Substitutions in a minibinder against gastrotropin

The starting design was a 69-residue, three-helix minibinder modelled against gastrotropin, the ileal bile acid-binding protein.

Target sequence: MAFTGKYEIESEKNYDEFMKRLALPSDAIDKARNLKIISEVKQDGQNFTWSQQYPGGHSITNTFTIGKECDIETIGGKKFKATVQMEGGKVVVNSPNYHHTAEIVDGKLVEVSTVGGVTYERVSKKLA

Starting binder: LSDYYQVKFFYLGELLLVFYMYNGKDMAAVVREFNEQIEEVRREGAEDADEAIELLEEMRENFKRRYGQ

Binder helix 1 supplied most of the interface, lying between the target's helices and its neighboring strands and loops. Its contacts were largely nonpolar, although binder D3 hydrogen-bonded to target S95 and N97, and binder E14 formed a salt bridge with target R122. Helix 2 rested against target P25, while helix 3 reached target H58, E73, K78 and F80. All structures and binding effects described here came from computation rather than experiment.

1. The first design made the substitution K8->R in helix 1, where lysine hydrogen-bonded to the backbone of target L22 and touched target L22 and L24. Predicted binding was improved over the start, and this design became the baseline. Arginine kept both interactions with L22 but lost L24, while binder M21 gained contact with target P55. Its broader charged group may have suited the backbone carbonyl better, though the contacts gave no clear explanation.

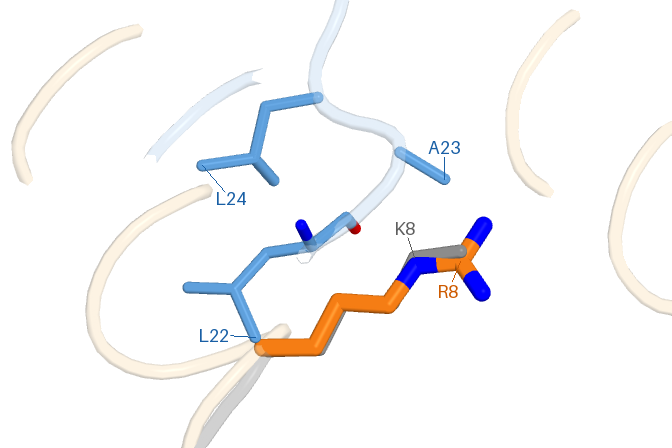
K8->R beside target L22, A23 and L24, with the old side chain gray, the new one orange and target residues blue. These views use one predicted model apiece and draw its polar contacts as dashes; only those that persist from model to model count as bonds in the text.

2. F19->D replaced a helix 1 ring that lay against target D27, A28 and K31. The substitution was computed to be strongly unfavorable and was dropped. The binder could no longer be placed reliably on the target. Aspartate probably removed nonpolar cover from this target helix while also bringing a negative charge close to D27.

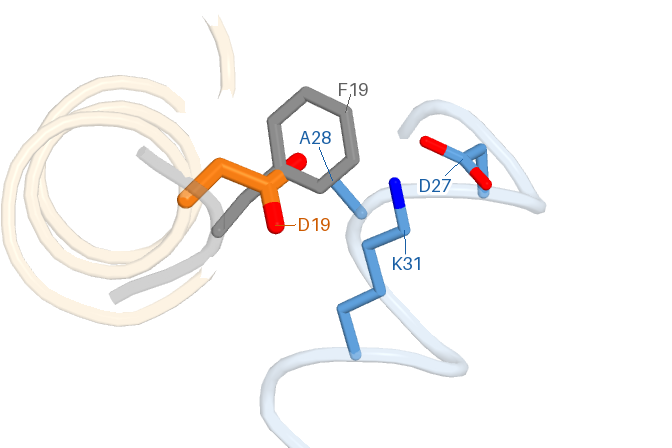
F19->D with target D27, A28 and K31.

3. R8->P/Y11->Q changed two helix 1 residues. Arginine had bonded to the target L22 backbone, and tyrosine had contacted target F18, M19 and L22 and hydrogen-bonded to target S113. Predicted affinity decreased sharply, so neither was kept. No dependable binding arrangement emerged. Proline can disrupt a helix, and glutamine is a poor match for a greasy patch, but this design could not separate their effects.

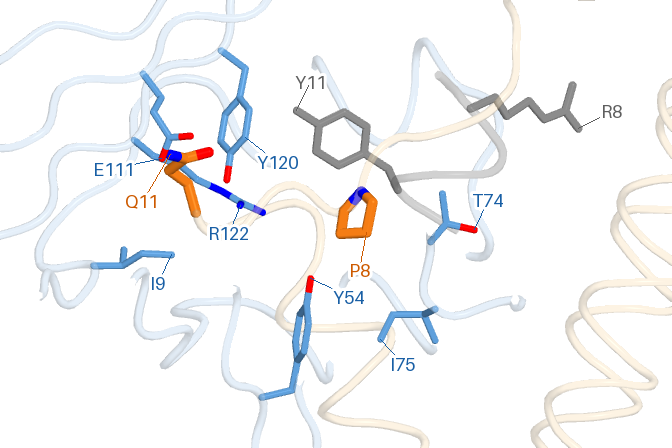
R8->P/Y11->Q laid onto the baseline pose, with target residues including Y54, T74, Y120 and R122.

4. F10->H put a smaller, more polar ring where the helix 1 phenylalanine met target loop residue T74. This was predicted to be deleterious, and F10 stayed. Histidine still touched T74, but nearby contacts shifted: binder D3 lost a hydrogen bond to target N97, and binder Q6 traded contact with target F80 for a hydrogen bond to target K78. The nonpolar ring may have seated this end of the helix better.

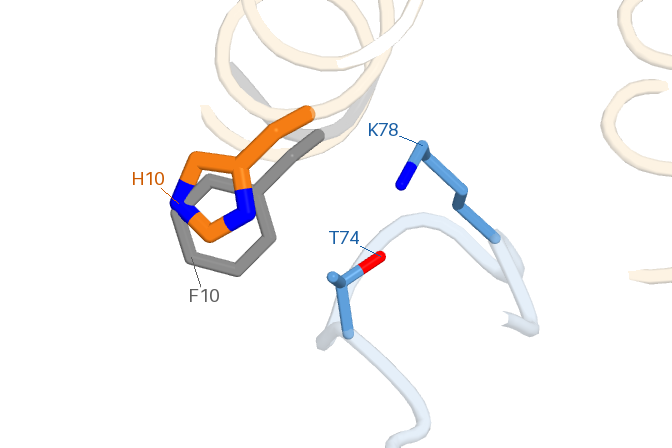
F10->H near target T74 and K78.

5. Binder L15, in helix 1, nestled among target M19, L24, A28, I29 and A32. With L15->F, predicted binding was greatly reduced, leaving the baseline as it was. The modelled complex was too uncertain to read new contacts from. Since both side chains are hydrophobic, shape was the likely problem, with a rigid ring crowding a space that accommodated leucine.

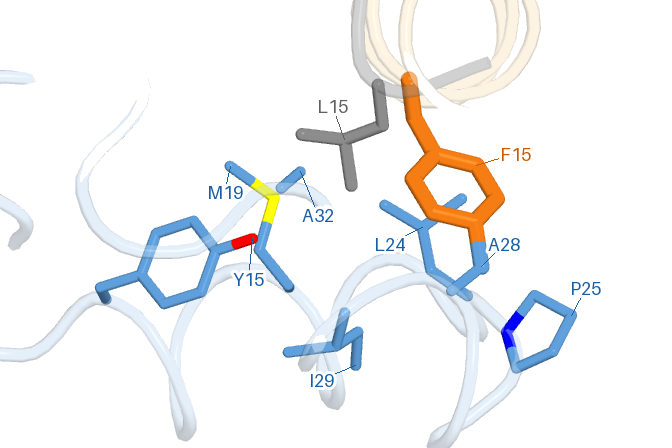
L15->F among target M19, L24, A28, I29 and A32.

6. F63->V shortened a helix 3 side chain that touched target I75. The substitution was predicted to be neutral and was not carried forward. Valine only grazed target I75 and G76, while binder N62 picked up contact with G76. Either the ring contributed little or its neighbor made up the difference.

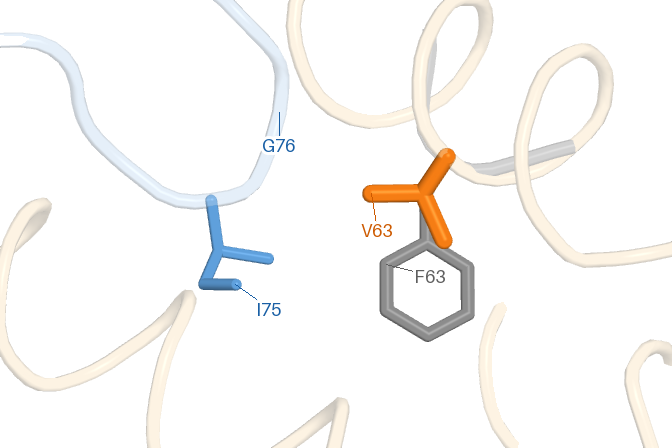
F63->V beside target I75 and G76.

7. D3->Y replaced the aspartate near the start of helix 1, which contacted target S95, P96 and N97 and hydrogen-bonded to S95 and to both the side chain and backbone of N97. Predicted affinity decreased substantially, and D3 was retained. Tyrosine merely leaned on S95. The loss of the hydrogen bonds, which a short carboxylate can accept several at a time, was the likely cause.

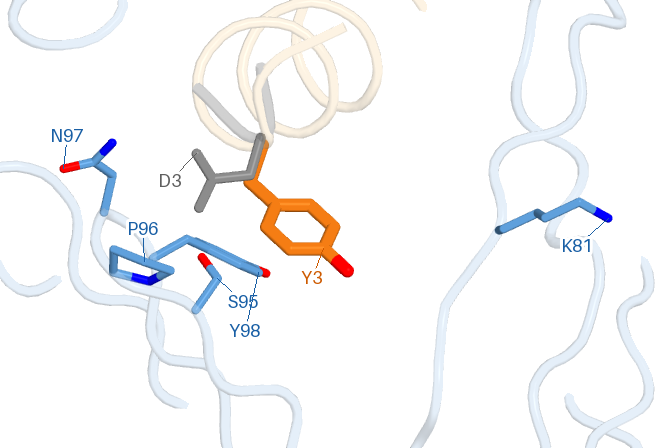
D3->Y with target S95, P96, N97 and Y98.

8. R8->K/E44->G restored lysine where arginine bonded to the target L22 backbone, and removed a helix 2 glutamate that only brushed target A23. The pair was computed to be highly unfavorable and was discarded. Lysine kept the backbone bond, glycine had no persistent target contact, and binder Q37 lost its hydrogen bond to the A23 backbone. The drop exceeded the lysine-arginine difference in design 1, suggesting an added cost from glycine, perhaps through loosening helix 2.

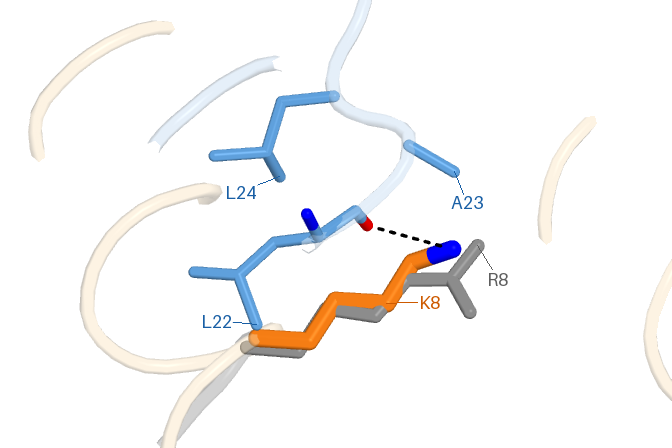
The R8->K substitution beside target L22, A23 and L24.

9. D3->L placed a nonpolar side chain of roughly similar shape where aspartate bonded to target S95 and N97. It was predicted to be strongly deleterious, and the baseline stood. Leucine touched target S95 and Y98 but formed no hydrogen bonds. Together with design 7, this pointed to lost polar interactions more than to bulk alone.

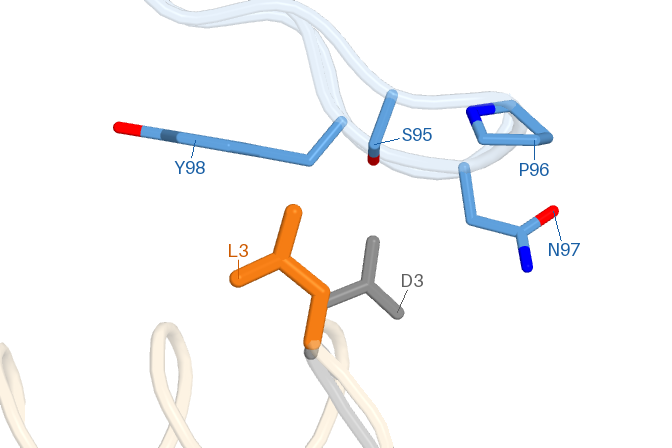
D3->L with target S95, P96, N97 and Y98.

10. E33->L changed a helix 2 glutamate that rested on target P25, close to the negatively charged target D27. Predicted affinity increased, and L33 joined R8 in the baseline. Leucine made contact with both P25 and D27. It plausibly relieved the charge repulsion while offering a nonpolar surface to the proline ring.

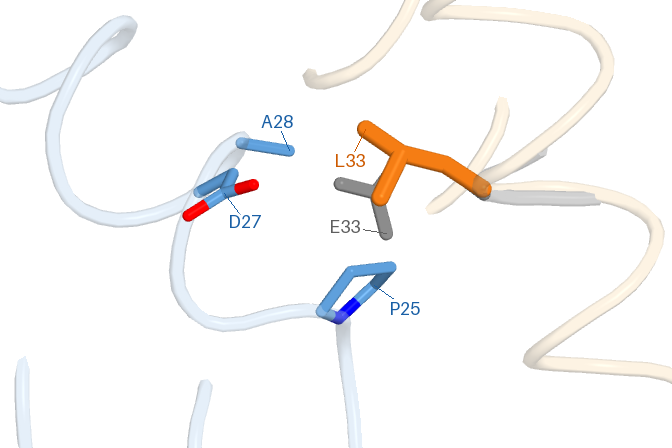
E33->L next to target P25, D27 and A28.

11. Y67->F removed the hydroxyl from a helix 3 ring lying against target H58 and I75. Predicted binding was essentially unchanged, so tyrosine remained. Phenylalanine kept the H58 contact, although neither it nor binder F63 now reached I75. The hydroxyl and those particular contacts appeared dispensable.

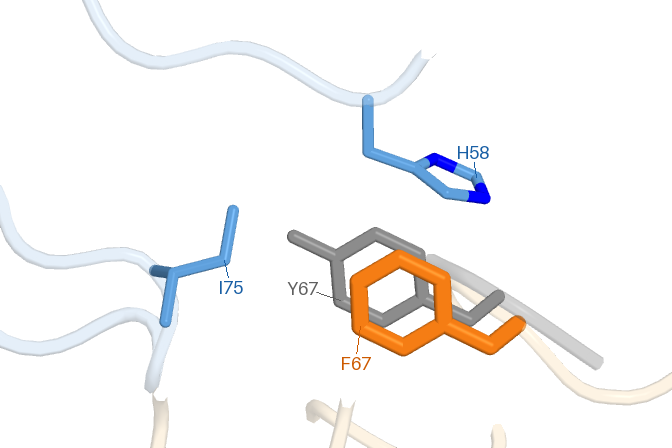
Y67->F with target H58 and I75.

12. Y11->V put a small branched side chain in place of the tyrosine that touched target F18, M19 and L22 and bonded to target S113. The change was predicted to be neutral and was not adopted. Valine gave up F18 and the hydrogen bond, but held M19 and L22 and added target L24. Nonpolar contact with this patch seemed sufficient, a reminder that a modelled hydrogen bond is not always essential.

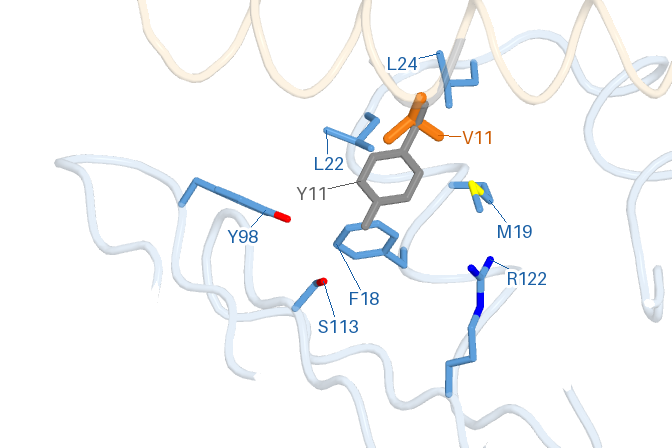
Y11->V among target F18, M19, L22, L24 and S113.

13. Y22->R/L55->V altered a helix 1 tyrosine that touched target P55 and a helix 3 leucine that touched target K78 and F80. The combination was computed to be favorable, and both substitutions entered the baseline. Arginine hydrogen-bonded to the backbone of target K31, A32, R33 and N34, while valine kept only K78. A target helix ends at that stretch of backbone, and exposed carbonyls at helix ends suit a positive hydrogen-bond donor. That was a plausible explanation, but neither substitution was tested alone.

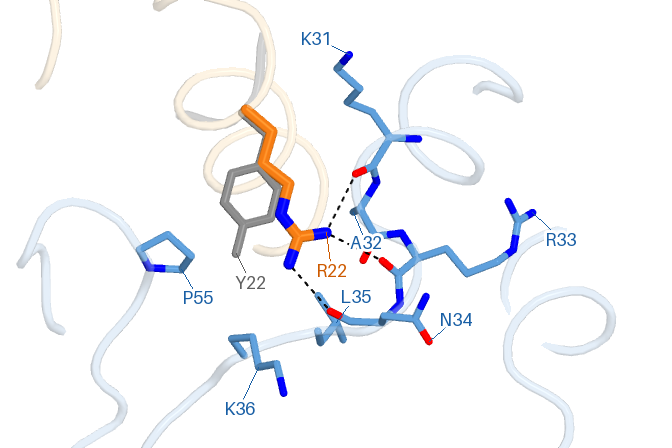
The Y22->R substitution with target K31 through K36 and P55.

14. M59->E introduced a charge in helix 3, where methionine lay against target G76. Predicted affinity stayed about level, and the baseline kept methionine. Glutamate touched target G76 and K78 without forming a salt bridge. Any attraction to the lysine may have been offset by the cost of shedding water.

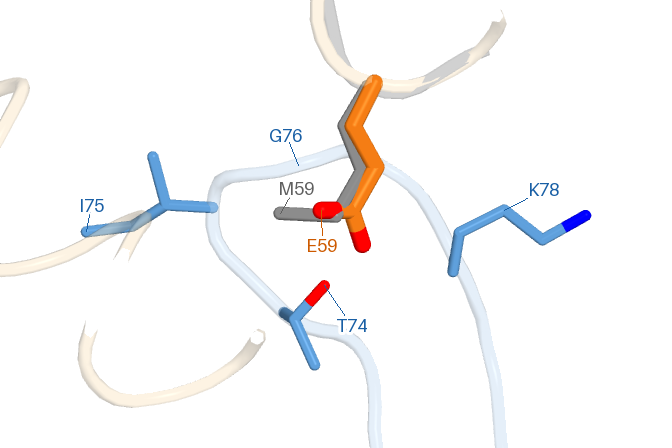
M59->E near target T74, I75, G76 and K78.

15. Q6->W enlarged a helix 1 residue that contacted target F80. This design was predicted to be neutral and was set aside. Tryptophan spread across target K78, K79 and F80, and binder E14 gained a hydrogen bond to target Q52, but binder Y4 lost contact with target L22. The gains and losses may have cancelled.

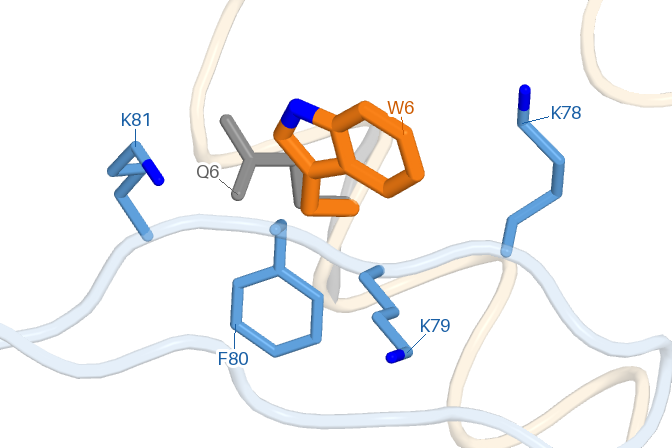
Q6->W alongside target K78, K79, F80 and K81.

16. V18->I/V55->M enlarged two binder valines, the first touching target A32, L35 and P55 and the second target K78. Predicted binding was about the same, so both valines stayed. Isoleucine exchanged L35 for target I37 and Y54, and methionine reached target F80 as well as K78. Both sites appeared to have spare room, although opposing effects could have been hidden in the pair.

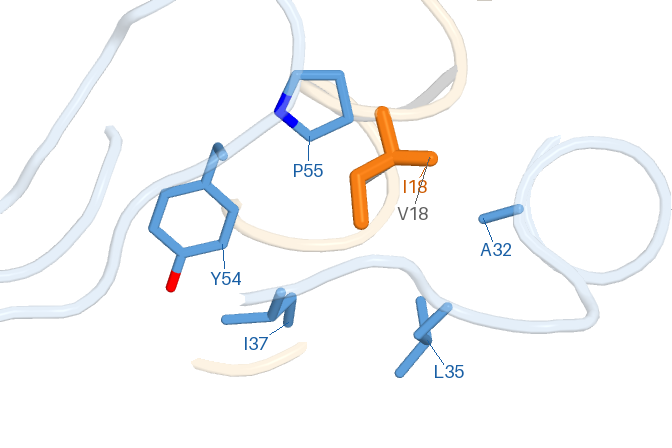
The V18->I substitution among target A32, L35, I37, Y54 and P55.

17. M21->E replaced a helix 1 methionine lying across target P55, G56 and H58. There was no appreciable change in predicted affinity, and M21 was retained. Glutamate preserved those contacts and added a hydrogen bond to H58. That bond may only have repaid the cost of partly burying a charge.

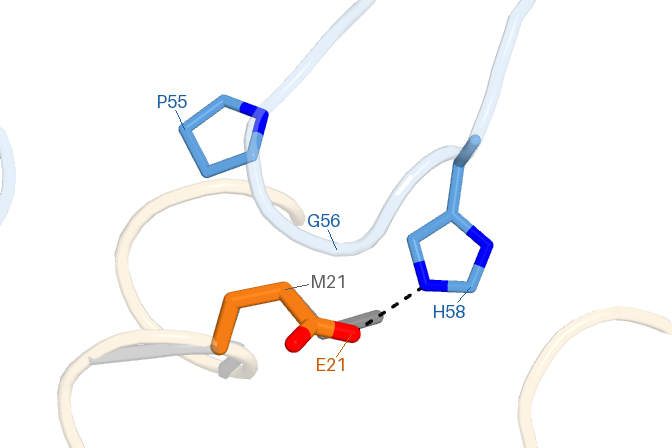
M21->E beside target P55, G56 and H58.

The best design overall was design 13, which carried K8->R/Y22->R/E33->L/L55->V relative to the start. Its predicted binding was greatly improved over the starting design, and its modelled interface was well defined.

Final binder: LSDYYQVRFFYLGELLLVFYMRNGKDMAAVVRLFNEQIEEVRREGAEDADEAIEVLEEMRENFKRRYGQ

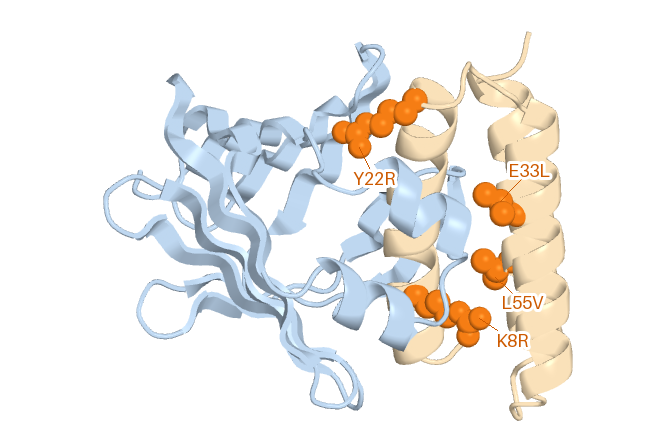
The final complex, with gastrotropin pale blue, the binder pale orange and side chains that differ from the start as orange spheres.

Taken together, the predictions favored an interface carried by binder helix 1. They preferred aspartate at position 3 for hydrogen bonding to target S95 and N97, phenylalanine at 10 against target T74, leucine at 15 between the target helices, and phenylalanine at 19 over target A28 and its neighbors. Arginine outperformed lysine at position 8, while position 11 accepted either tyrosine or valine. Binder E14 still paired with target Y54 and R122 in the final model, but its importance was never tested.

Around that core, the predictions favored leucine over glutamate at binder position 33, and arginine at 22, facing exposed target backbone, in combination with valine at 55. Binder positions 6, 21, 59, 63 and 67 tolerated the substitutions tried, as did 18 and 55 together, and extra contacts there brought no predicted gain. The choices to avoid were acidic residues near target D27, hydrophobic replacements for binder D3, histidine at 10 and a bulky ring at 15. Proline or glycine within the binder helices also looked risky, although each was seen only alongside another substitution.